# Engineering a nanobody against a Methanobrevibacter redox-active disulfide protein

The target is a redox-active disulfide protein from Methanobrevibacter: MVYKVEVFTSPTCPHCPGAVRLVEKAKEELGDALDVTIYNTAEAEAMEIARKYHIMYVPTIIIDGEIKFQGAPSYDELMAELK

The starting nanobody, numbered sequentially along its chain, is: EVQLVESGGGLVQPGGSLRLSCAASGRTDSINNMAWFRQAPGQEREFVAGISWAGGNTLYADSVRGRFTNSRDNSKNTLYLQMNSLRAEDTAVYYCAALSLLPHPGDNRHILELYWGQGTLVTVSS

Here is the predicted structure of the unmutated complex.
């Protein structure tokens, strides 16, 4: 089973690097069970993703097409969604 | 606080061309991204073309790739869509959208706001 994890970020967002580090740590632990993609608002595809998921905040973590976190979670909170 | 004004729509024959413009005003320093969308009657608004506000990175819907070109003029805060080889199925109201980033008071998040223009009608008909 592979979780699709998408992290939506912005260049000036102070808590976005923390969210990215948590997801990267999860990828190191779970390996091929995670498919991780990092987006940021300065990239061309960000508009459609923000509209499609109704993203209202950064950082936002989307797992299997559902928003799971708006803001950086704890590592334990993140891992609980990846079981 | 961001205003978007589209122009350049009209009636054109199949195979023809149009150039749309979207002028951004207001707090344009908060804009991270701009894009074109379109909506035909009875359908959901669909993505057409996006470009990063910093420039260089461009994305197109499959249905328009190779026919439409997205570009911007940084000096005028203006986004353009050059539409070539127009087809009847391109008929829609075309909307400009902007994605802006604002701090959220009192917490660890930033607010994303999506602004829309009024739309400009493109009709492709023989």
């Amino acid at each position: 089973m592979v979780y699709k994890v998408e992290v939506f970020t912005s260049p000036t967002c102070p808590h976005c690097p923390g969210a990215v580090r948590l997801v990267e740590k999860a990828k190191e632990e779970l390996g091929d069970a995670l498919d991780v993609t990092i987006y940021n608002t300065a990239e061309a595809e960000a508009m459609e993703i923000a509209r499609k998921y109704h993203i209202m905040y950064v950082p936002t973590i989307i797992i299997d097409g559902e928003i799971k976190f708006q803001g950086a979670p704890s590592y334990d909170e993140l891992m609980a969604e990846l079981k | 606080e961001v205003q978007l004004v589209e122009s350049g729509g009209g009636l054109v024959q199949p195979g023809g061309s149009l150039r749309l413009s979207c002028a951004a005003s207001g707090r344009t320093d908060s804009i991270n991204n701009m894009a074109w969308f379109r909506q035909a009657p009875g359908q959901e608004r669909e993505f057409v073309a996006g470009i990063s506000w910093a420039g260089g990175n461009t994305l197109y819907a499959d249905s328009v790739r190779g026919r439409f070109t997205n570009s911007r003029d940084n000096s005028k805060n203006t986004l353009y869509l050059q539409m070539n080889s127009l087809r009847a199925e391109d008929t829609a109201v075309y909307y400009c959208a902007a994605l802006s980033l604002l701090p959220h008071p009192g917490d660890n998040r930033h607010i994303l706001e999506l602004y829309w223009g009024q739309g400009t009608l493109v009709t492709v008909s023989s």

All structures and binding changes described here are computational predictions, not observations.

## Candidate 1

The substitutions are S52→N in CDR2 and L101→A in CDR3, whose original side chains touch target E43 and S10, respectively. With both in the binder, predicted affinity falls. The model finds no reliable binding arrangement, so contacts cannot explain the loss. The starting nanobody remains the parent sequence.

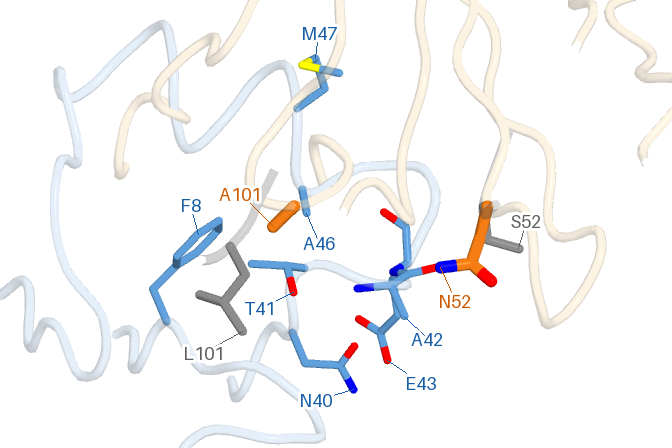
S52→N and L101→A are overlaid on the parent's pose near target T41, E43 and M47, with old side chains gray, new ones orange and target residues blue. Only one of the repeated predictions is pictured each time, with dashes for its possible hydrogen bonds; some don't hold up in repeat predictions, and the text doesn't count them.

## Candidate 2

N57→R replaces a CDR2 residue that grazes target E43, A44 and E45, while L114→F replaces a CDR3 residue lying against target M47 and R51. With this pair, the binder is predicted to bind far better.

R57 forms a salt bridge with target E45, and F114 adds target A50 to the leucine's contacts. Charge pairing and broader nonpolar coverage may both contribute. This candidate becomes the parent sequence.

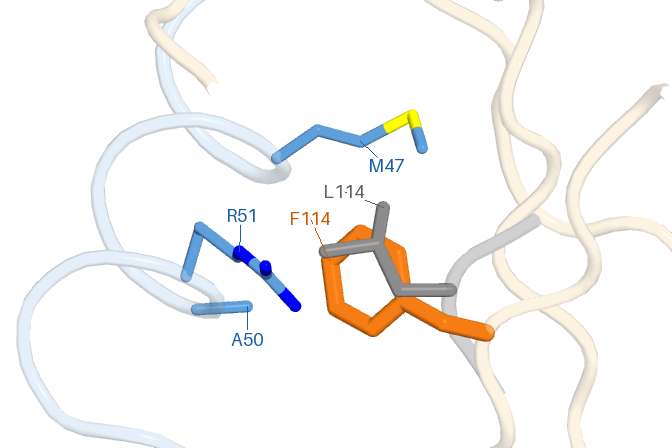
L114→F is shown beside target M47, A50 and R51.

## Candidate 3

N32→L alters a CDR1 residue hydrogen-bonded to target S10 and T41, and L101→A shortens a side chain now covering target S10, T12 and C13. The variant's modelled binding underperforms the parent sequence.

L32 touches target T41 and A42 without hydrogen bonding, and A101 only brushes target S10. Either loss could be responsible.

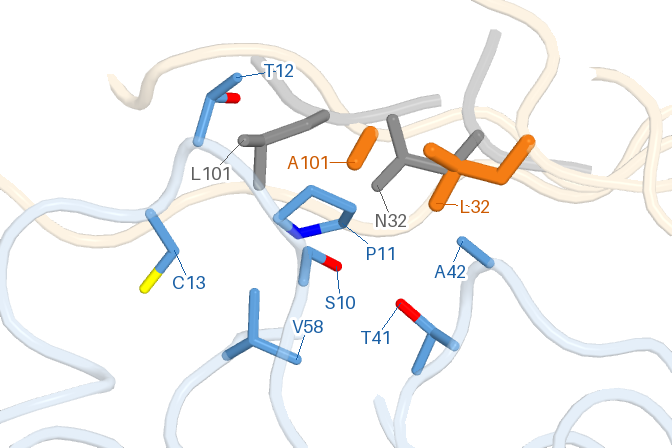
N32→L and L101→A appear with target S10, T12, C13 and T41.

## Candidate 4

This candidate combines N33→Q, S52→A and L112→A. In CDR1, N33 hydrogen-bonds to the target backbone at T41 and E43. S52 now makes little contact, while L112 in CDR3 nestles among target F8, T41, M56, Y57 and V58. When these substitutions enter the binder, computed affinity falls sharply.

Q33 bonds to target T41 but not E43, and A52 has no stable partner. A112 keeps only its backbone bond to target M56, probably leaving a hydrophobic hollow unfilled.

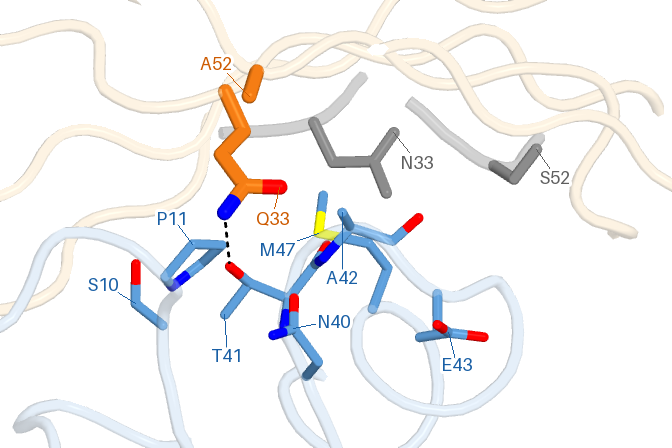
N33→Q and S52→A are drawn near target P11, T41 and E43.

## Candidate 5

N33→F replaces the same backbone-binding amide, I51→P alters a CDR2 residue skimming target E43 and A44, and L101→G removes the side chain over target S10, T12 and C13. The binder ends up binding far worse in the model.

No dependable pose emerges. Proline and glycine may disturb the loop shapes, although this is conjecture.

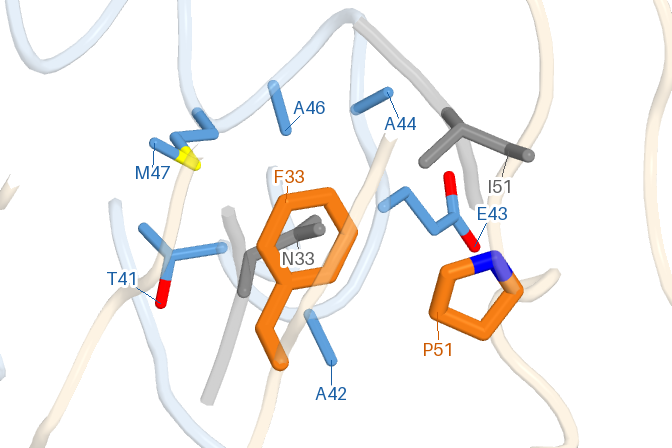
N33→F and I51→P appear near target T41, E43, A44 and M47.

## Candidate 6

R109→S and L112→F both lie in CDR3. R109 contacts target Y57 and G71 and bonds to the backbone of Q70, while L112 occupies the patch around target F8. The variant's predicted binding falls far short of the parent sequence.

Its placement is uncertain, but serine plausibly lacks the reach, and phenylalanine may be too bulky.

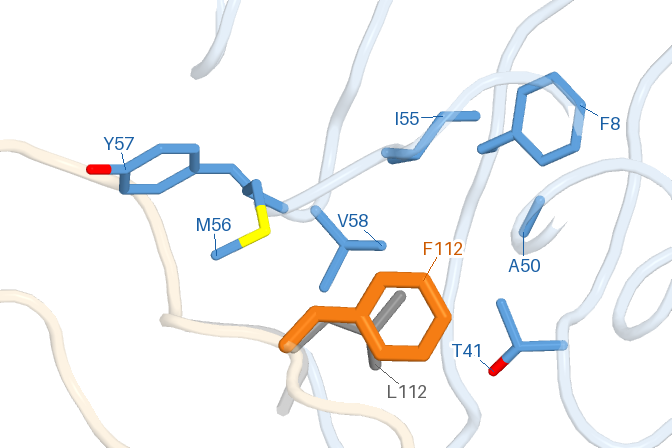
L112→F is shown among target F8, T41, M56, Y57 and V58.

## Candidate 7

Here I51→L accompanies R109→M and F114→D. I51 is peripheral, R109 bonds to target Q70, and F114 covers target M47, A50 and R51. With these changes, expected affinity drops steeply.

The model offers no trustworthy contacts. Chemically, methionine cannot donate arginine's hydrogen bond, and aspartate would bring charge onto a partly nonpolar surface.

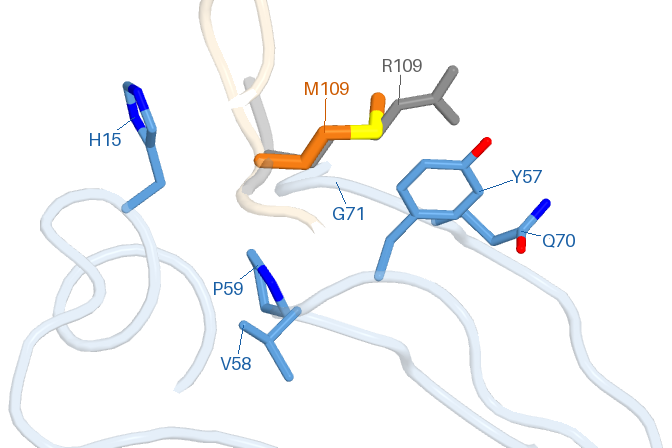
R109→M is drawn with target Y57, Q70 and G71.

## Candidate 8

W53→F changes a CDR2 residue that rests on target A42 and pairs with its backbone. N108→K changes a CDR3 residue that touches target G71 and hydrogen-bonds to target A72. For this pair, predicted binding is far worse.

F53 preserves the tryptophan's contacts, whereas K108 gives up its bonds and lies against target H15. The lost anchoring is the likelier cause.

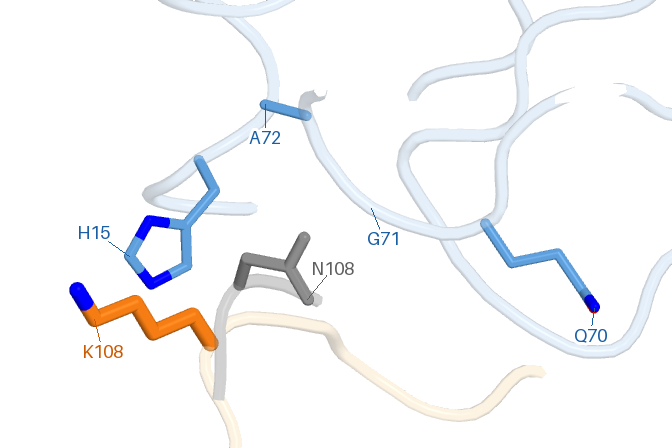
N108→K appears beside target H15, G71 and A72.

## Candidate 9

G50→S adds a side chain where CDR2 scarcely meets target A44, and R109→I replaces the arginine spanning target Y57, Q70 and G71. The variant's computed binding greatly underperforms the parent sequence.

S50 gains a hydrogen bond to the backbone of target A44, but I109 retains only target Y57, and N108 loses its backbone pairing with target A72. Loosening CDR3 may outweigh the new bond.

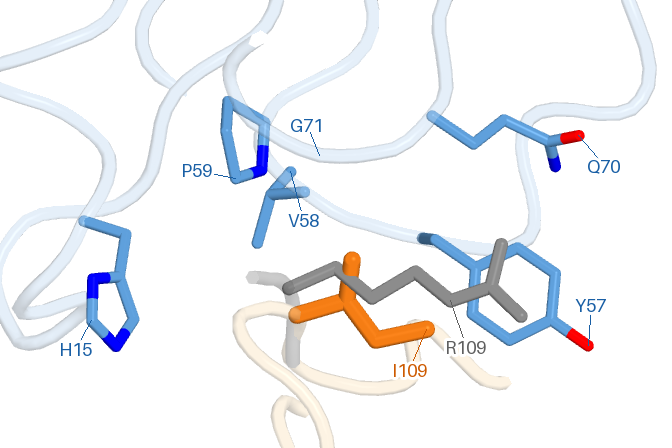
R109→I is shown near target Y57, Q70 and G71.

## Candidate 10

The substitutions are W53→M, H110→Y and I111→R. W53 contacts target A42. In CDR3, H110 touches target P14 and pairs with the backbone of target V58, while I111 leans on target Y57. When all three enter the binder, predicted affinity rises.

M53 and R111 keep their predecessors' contacts. Y110 does too, and also reaches target C13 and H15. Its larger ring is a plausible explanation, although its effect is not isolated. This candidate becomes the parent sequence.

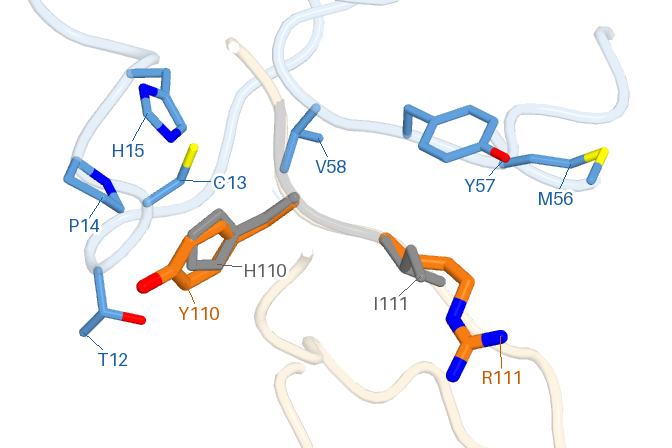
H110→Y and I111→R appear with target C13, P14, H15 and Y57.

## Candidate 11

This candidate carries N32→L, S52→N and N108→P. N32 bonds to target S10 and T41, S52 grazes target A42 through A44, and N108 bonds to target A72. The binder ends up with weaker predicted binding.

N52 gains hydrogen bonds to target E43 and A44, but L32 and P108 lose those of the asparagines. Proline has neither a backbone NH nor a side-chain amide, which probably makes it a poor replacement.

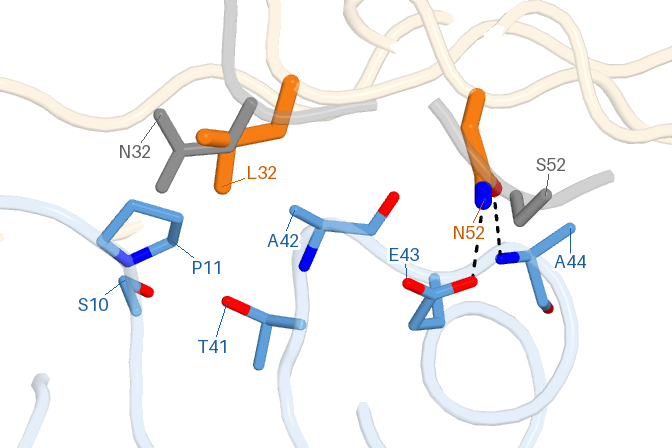
N32→L and S52→N are drawn near target S10, T41, E43 and A44.

## Candidate 12

N32→L and N108→P now appear with S52 unchanged, replacing the partners of target S10, T41 and A72. The variant's modelled binding trails the parent sequence.

L32 rests against target T41 and A42, and P108 against target H15. An added salt bridge from R57 to target E43 apparently cannot offset the missing hydrogen bonds.

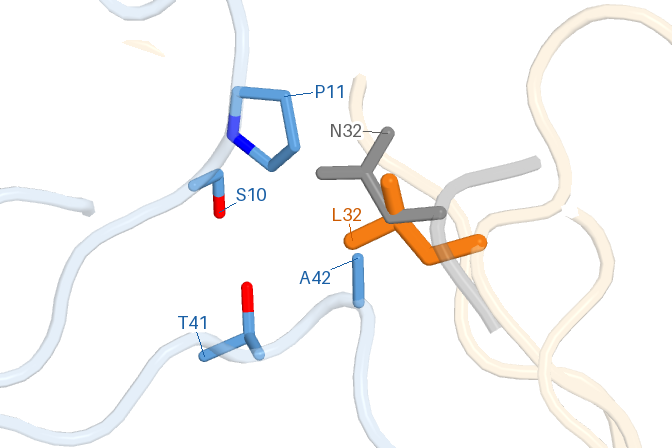
N32→L is shown with target S10, P11, T41 and A42.

## Candidate 13

N32→L and L101→A return in the newer parent sequence, where N32 still bonds to target S10 and T41, and L101 covers target S10, T12 and C13. With both in place, computed affinity falls sharply.

The asparagine's bonds and most contact at position 101 again disappear, and M53 loses its backbone bond to target A42. The disturbance seems to spread into CDR2.

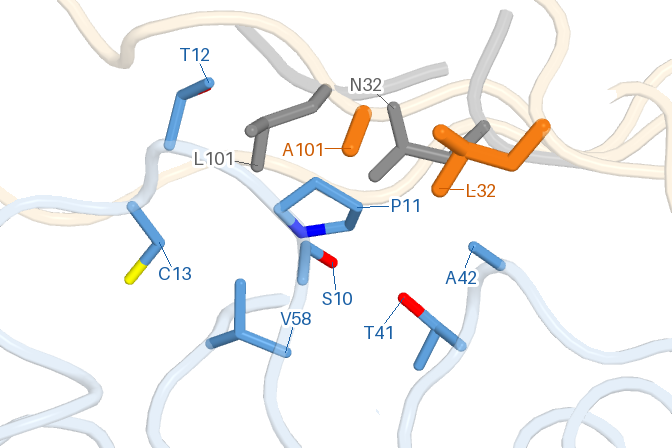
N32→L and L101→A appear beside target S10, T12, T41 and A42.

## Candidate 14

S52→N enlarges a residue loosely adjoining target E43, and N108→P replaces the residue holding target G71 and A72. With this pair, the binder is expected to bind far worse.

N52 touches target E43, and P108 meets only target H15. Lost anchoring probably matters, but the contacts do not clearly explain why the penalty exceeds that of candidate 11.

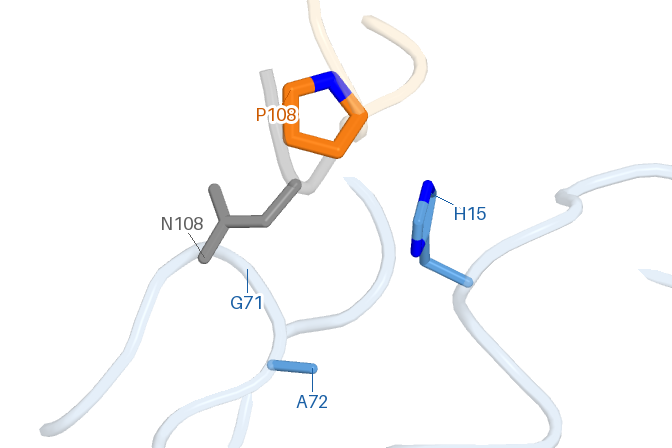
N108→P is drawn near target H15, G71 and A72.

## Candidate 15

M34→E in CDR1 and A97→I in CDR3 alter residues that hardly reach target M47. The variant's predicted binding lags far behind the parent sequence.

I97 now contacts target M47, but binder F37 loses it, and E34 remains marginal. Position 34 usually faces a nanobody's core, so a buried charge may be the problem.

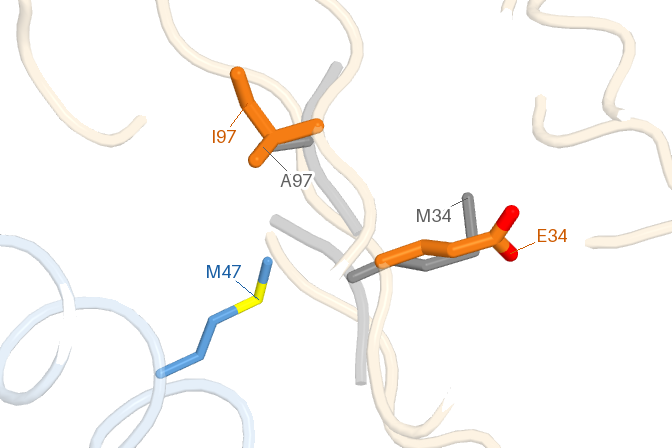
M34→E and A97→I are shown with target M47.

## Candidate 16

N32→L replaces the partner of target S10 and T41, while S52→N extends a side chain lying just off target E43. When both enter the binder, modelled affinity declines.

L32 touches target T41 and A42, and N52 hydrogen-bonds to target E43. That gain seemingly fails to repay the lost N32 bonds and framework contacts with target M47 and E48.

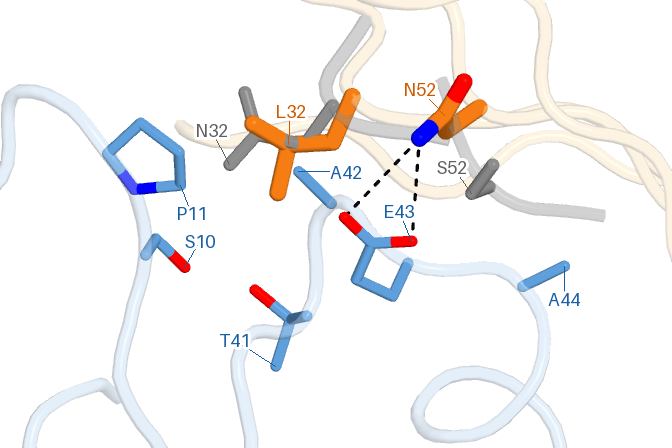
N32→L and S52→N appear near target S10, T41, A42 and E43.

## Candidate 17

R57→S, A97→P and N108→V change residues that, respectively, form a salt bridge with target E45, skim target M47 and bond to target A72. The binder ends up binding worse in the prediction.

P97 gains contact with target M47, but S57 loses the salt bridge and V108 makes only glancing contacts. These polar losses likely dominate.

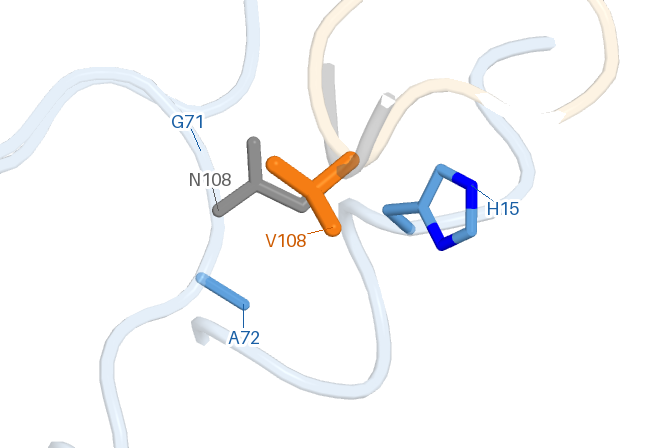
N108→V is shown beside target H15, G71 and A72.

## Candidate 18

N33→L replaces the amide bonded to the target backbone from T41 through E43, and L99→M alters a CDR3 contact with target T41 and M47. The variant's computed binding greatly underperforms the parent sequence.

L33 touches target A44, A46 and M47, and M99 adds target A46. Extra nonpolar contact appears to be a poor trade for hydrogen bonds to the backbone.

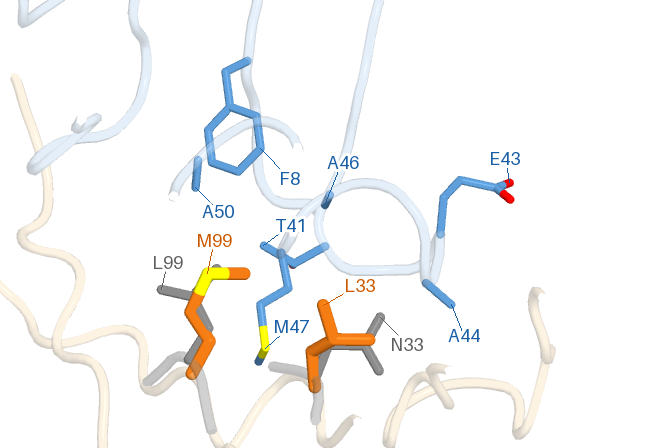
N33→L and L99→M are drawn among target T41, E43, A46 and M47.

## Candidate 19

S52→N and L101→A are tested in the current parent sequence, where S52 grazes target A42 through A44 and L101 covers target S10, T12 and C13. With these substitutions, predicted affinity falls.

N52 touches target E43 and bonds to the backbone of target A44, while A101 retains only faint contacts. Alanine is probably too short to cover this loop.

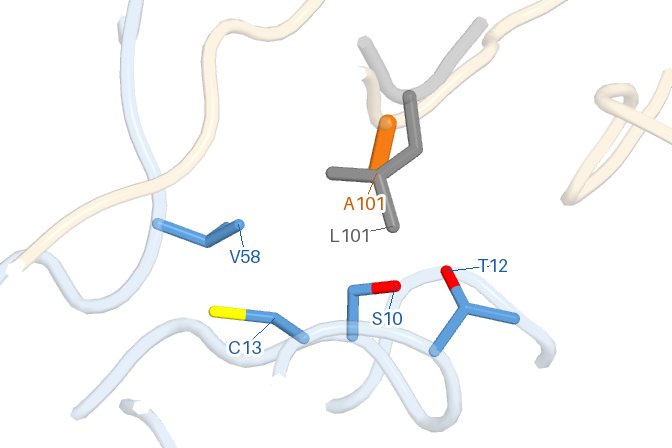
L101→A appears with target S10, T12, C13 and V58.

## What the target asks of a binder

The best design is candidate 10, which carries W53→M, N57→R, H110→Y, I111→R and L114→F and is predicted to bind far better than the starting nanobody.

Its sequence is: EVQLVESGGGLVQPGGSLRLSCAASGRTDSINNMAWFRQAPGQEREFVAGISMAGGRTLYADSVRGRFTNSRDNSKNTLYLQMNSLRAEDTAVYYCAALSLLPHPGDNRYRLEFYWGQGTLVTVSS

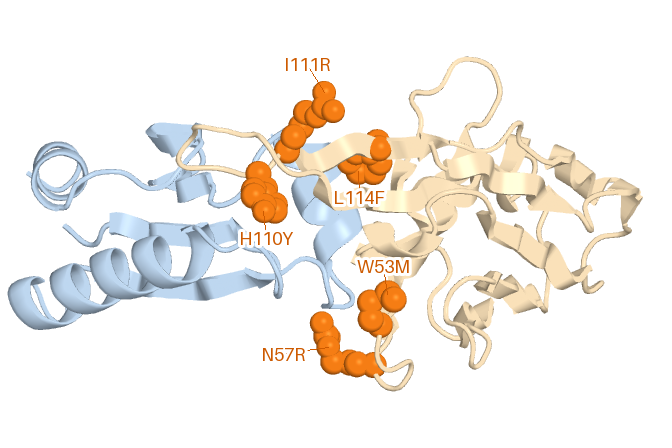
The final complex shows the target in pale blue and the binder in pale orange, with side chains that differ from the start as orange spheres.

Because substitutions always come in groups, individual preferences are inferences. The predictions favor asparagine at binder positions 32 and 33, bonding to target S10 and T41 through E43, and at 108, bonding to target A72. They favor arginine at 57 for target E45 and at 109 for the backbone of target Q70.

For nonpolar coverage, they favor leucine at 101 over target S10, T12 and C13, and at 112 beside target F8. Aromatic rings suit position 110, against target C13 through H15, and position 114, against target M47, A50 and R51.

The predictions discourage shortening L101, resizing L112, and placing acidic residues at binder positions 34 or 114. Most consistently, they discourage giving up the hydrogen bonds of binder N32, N33, N108 and R109, even when new contacts form elsewhere.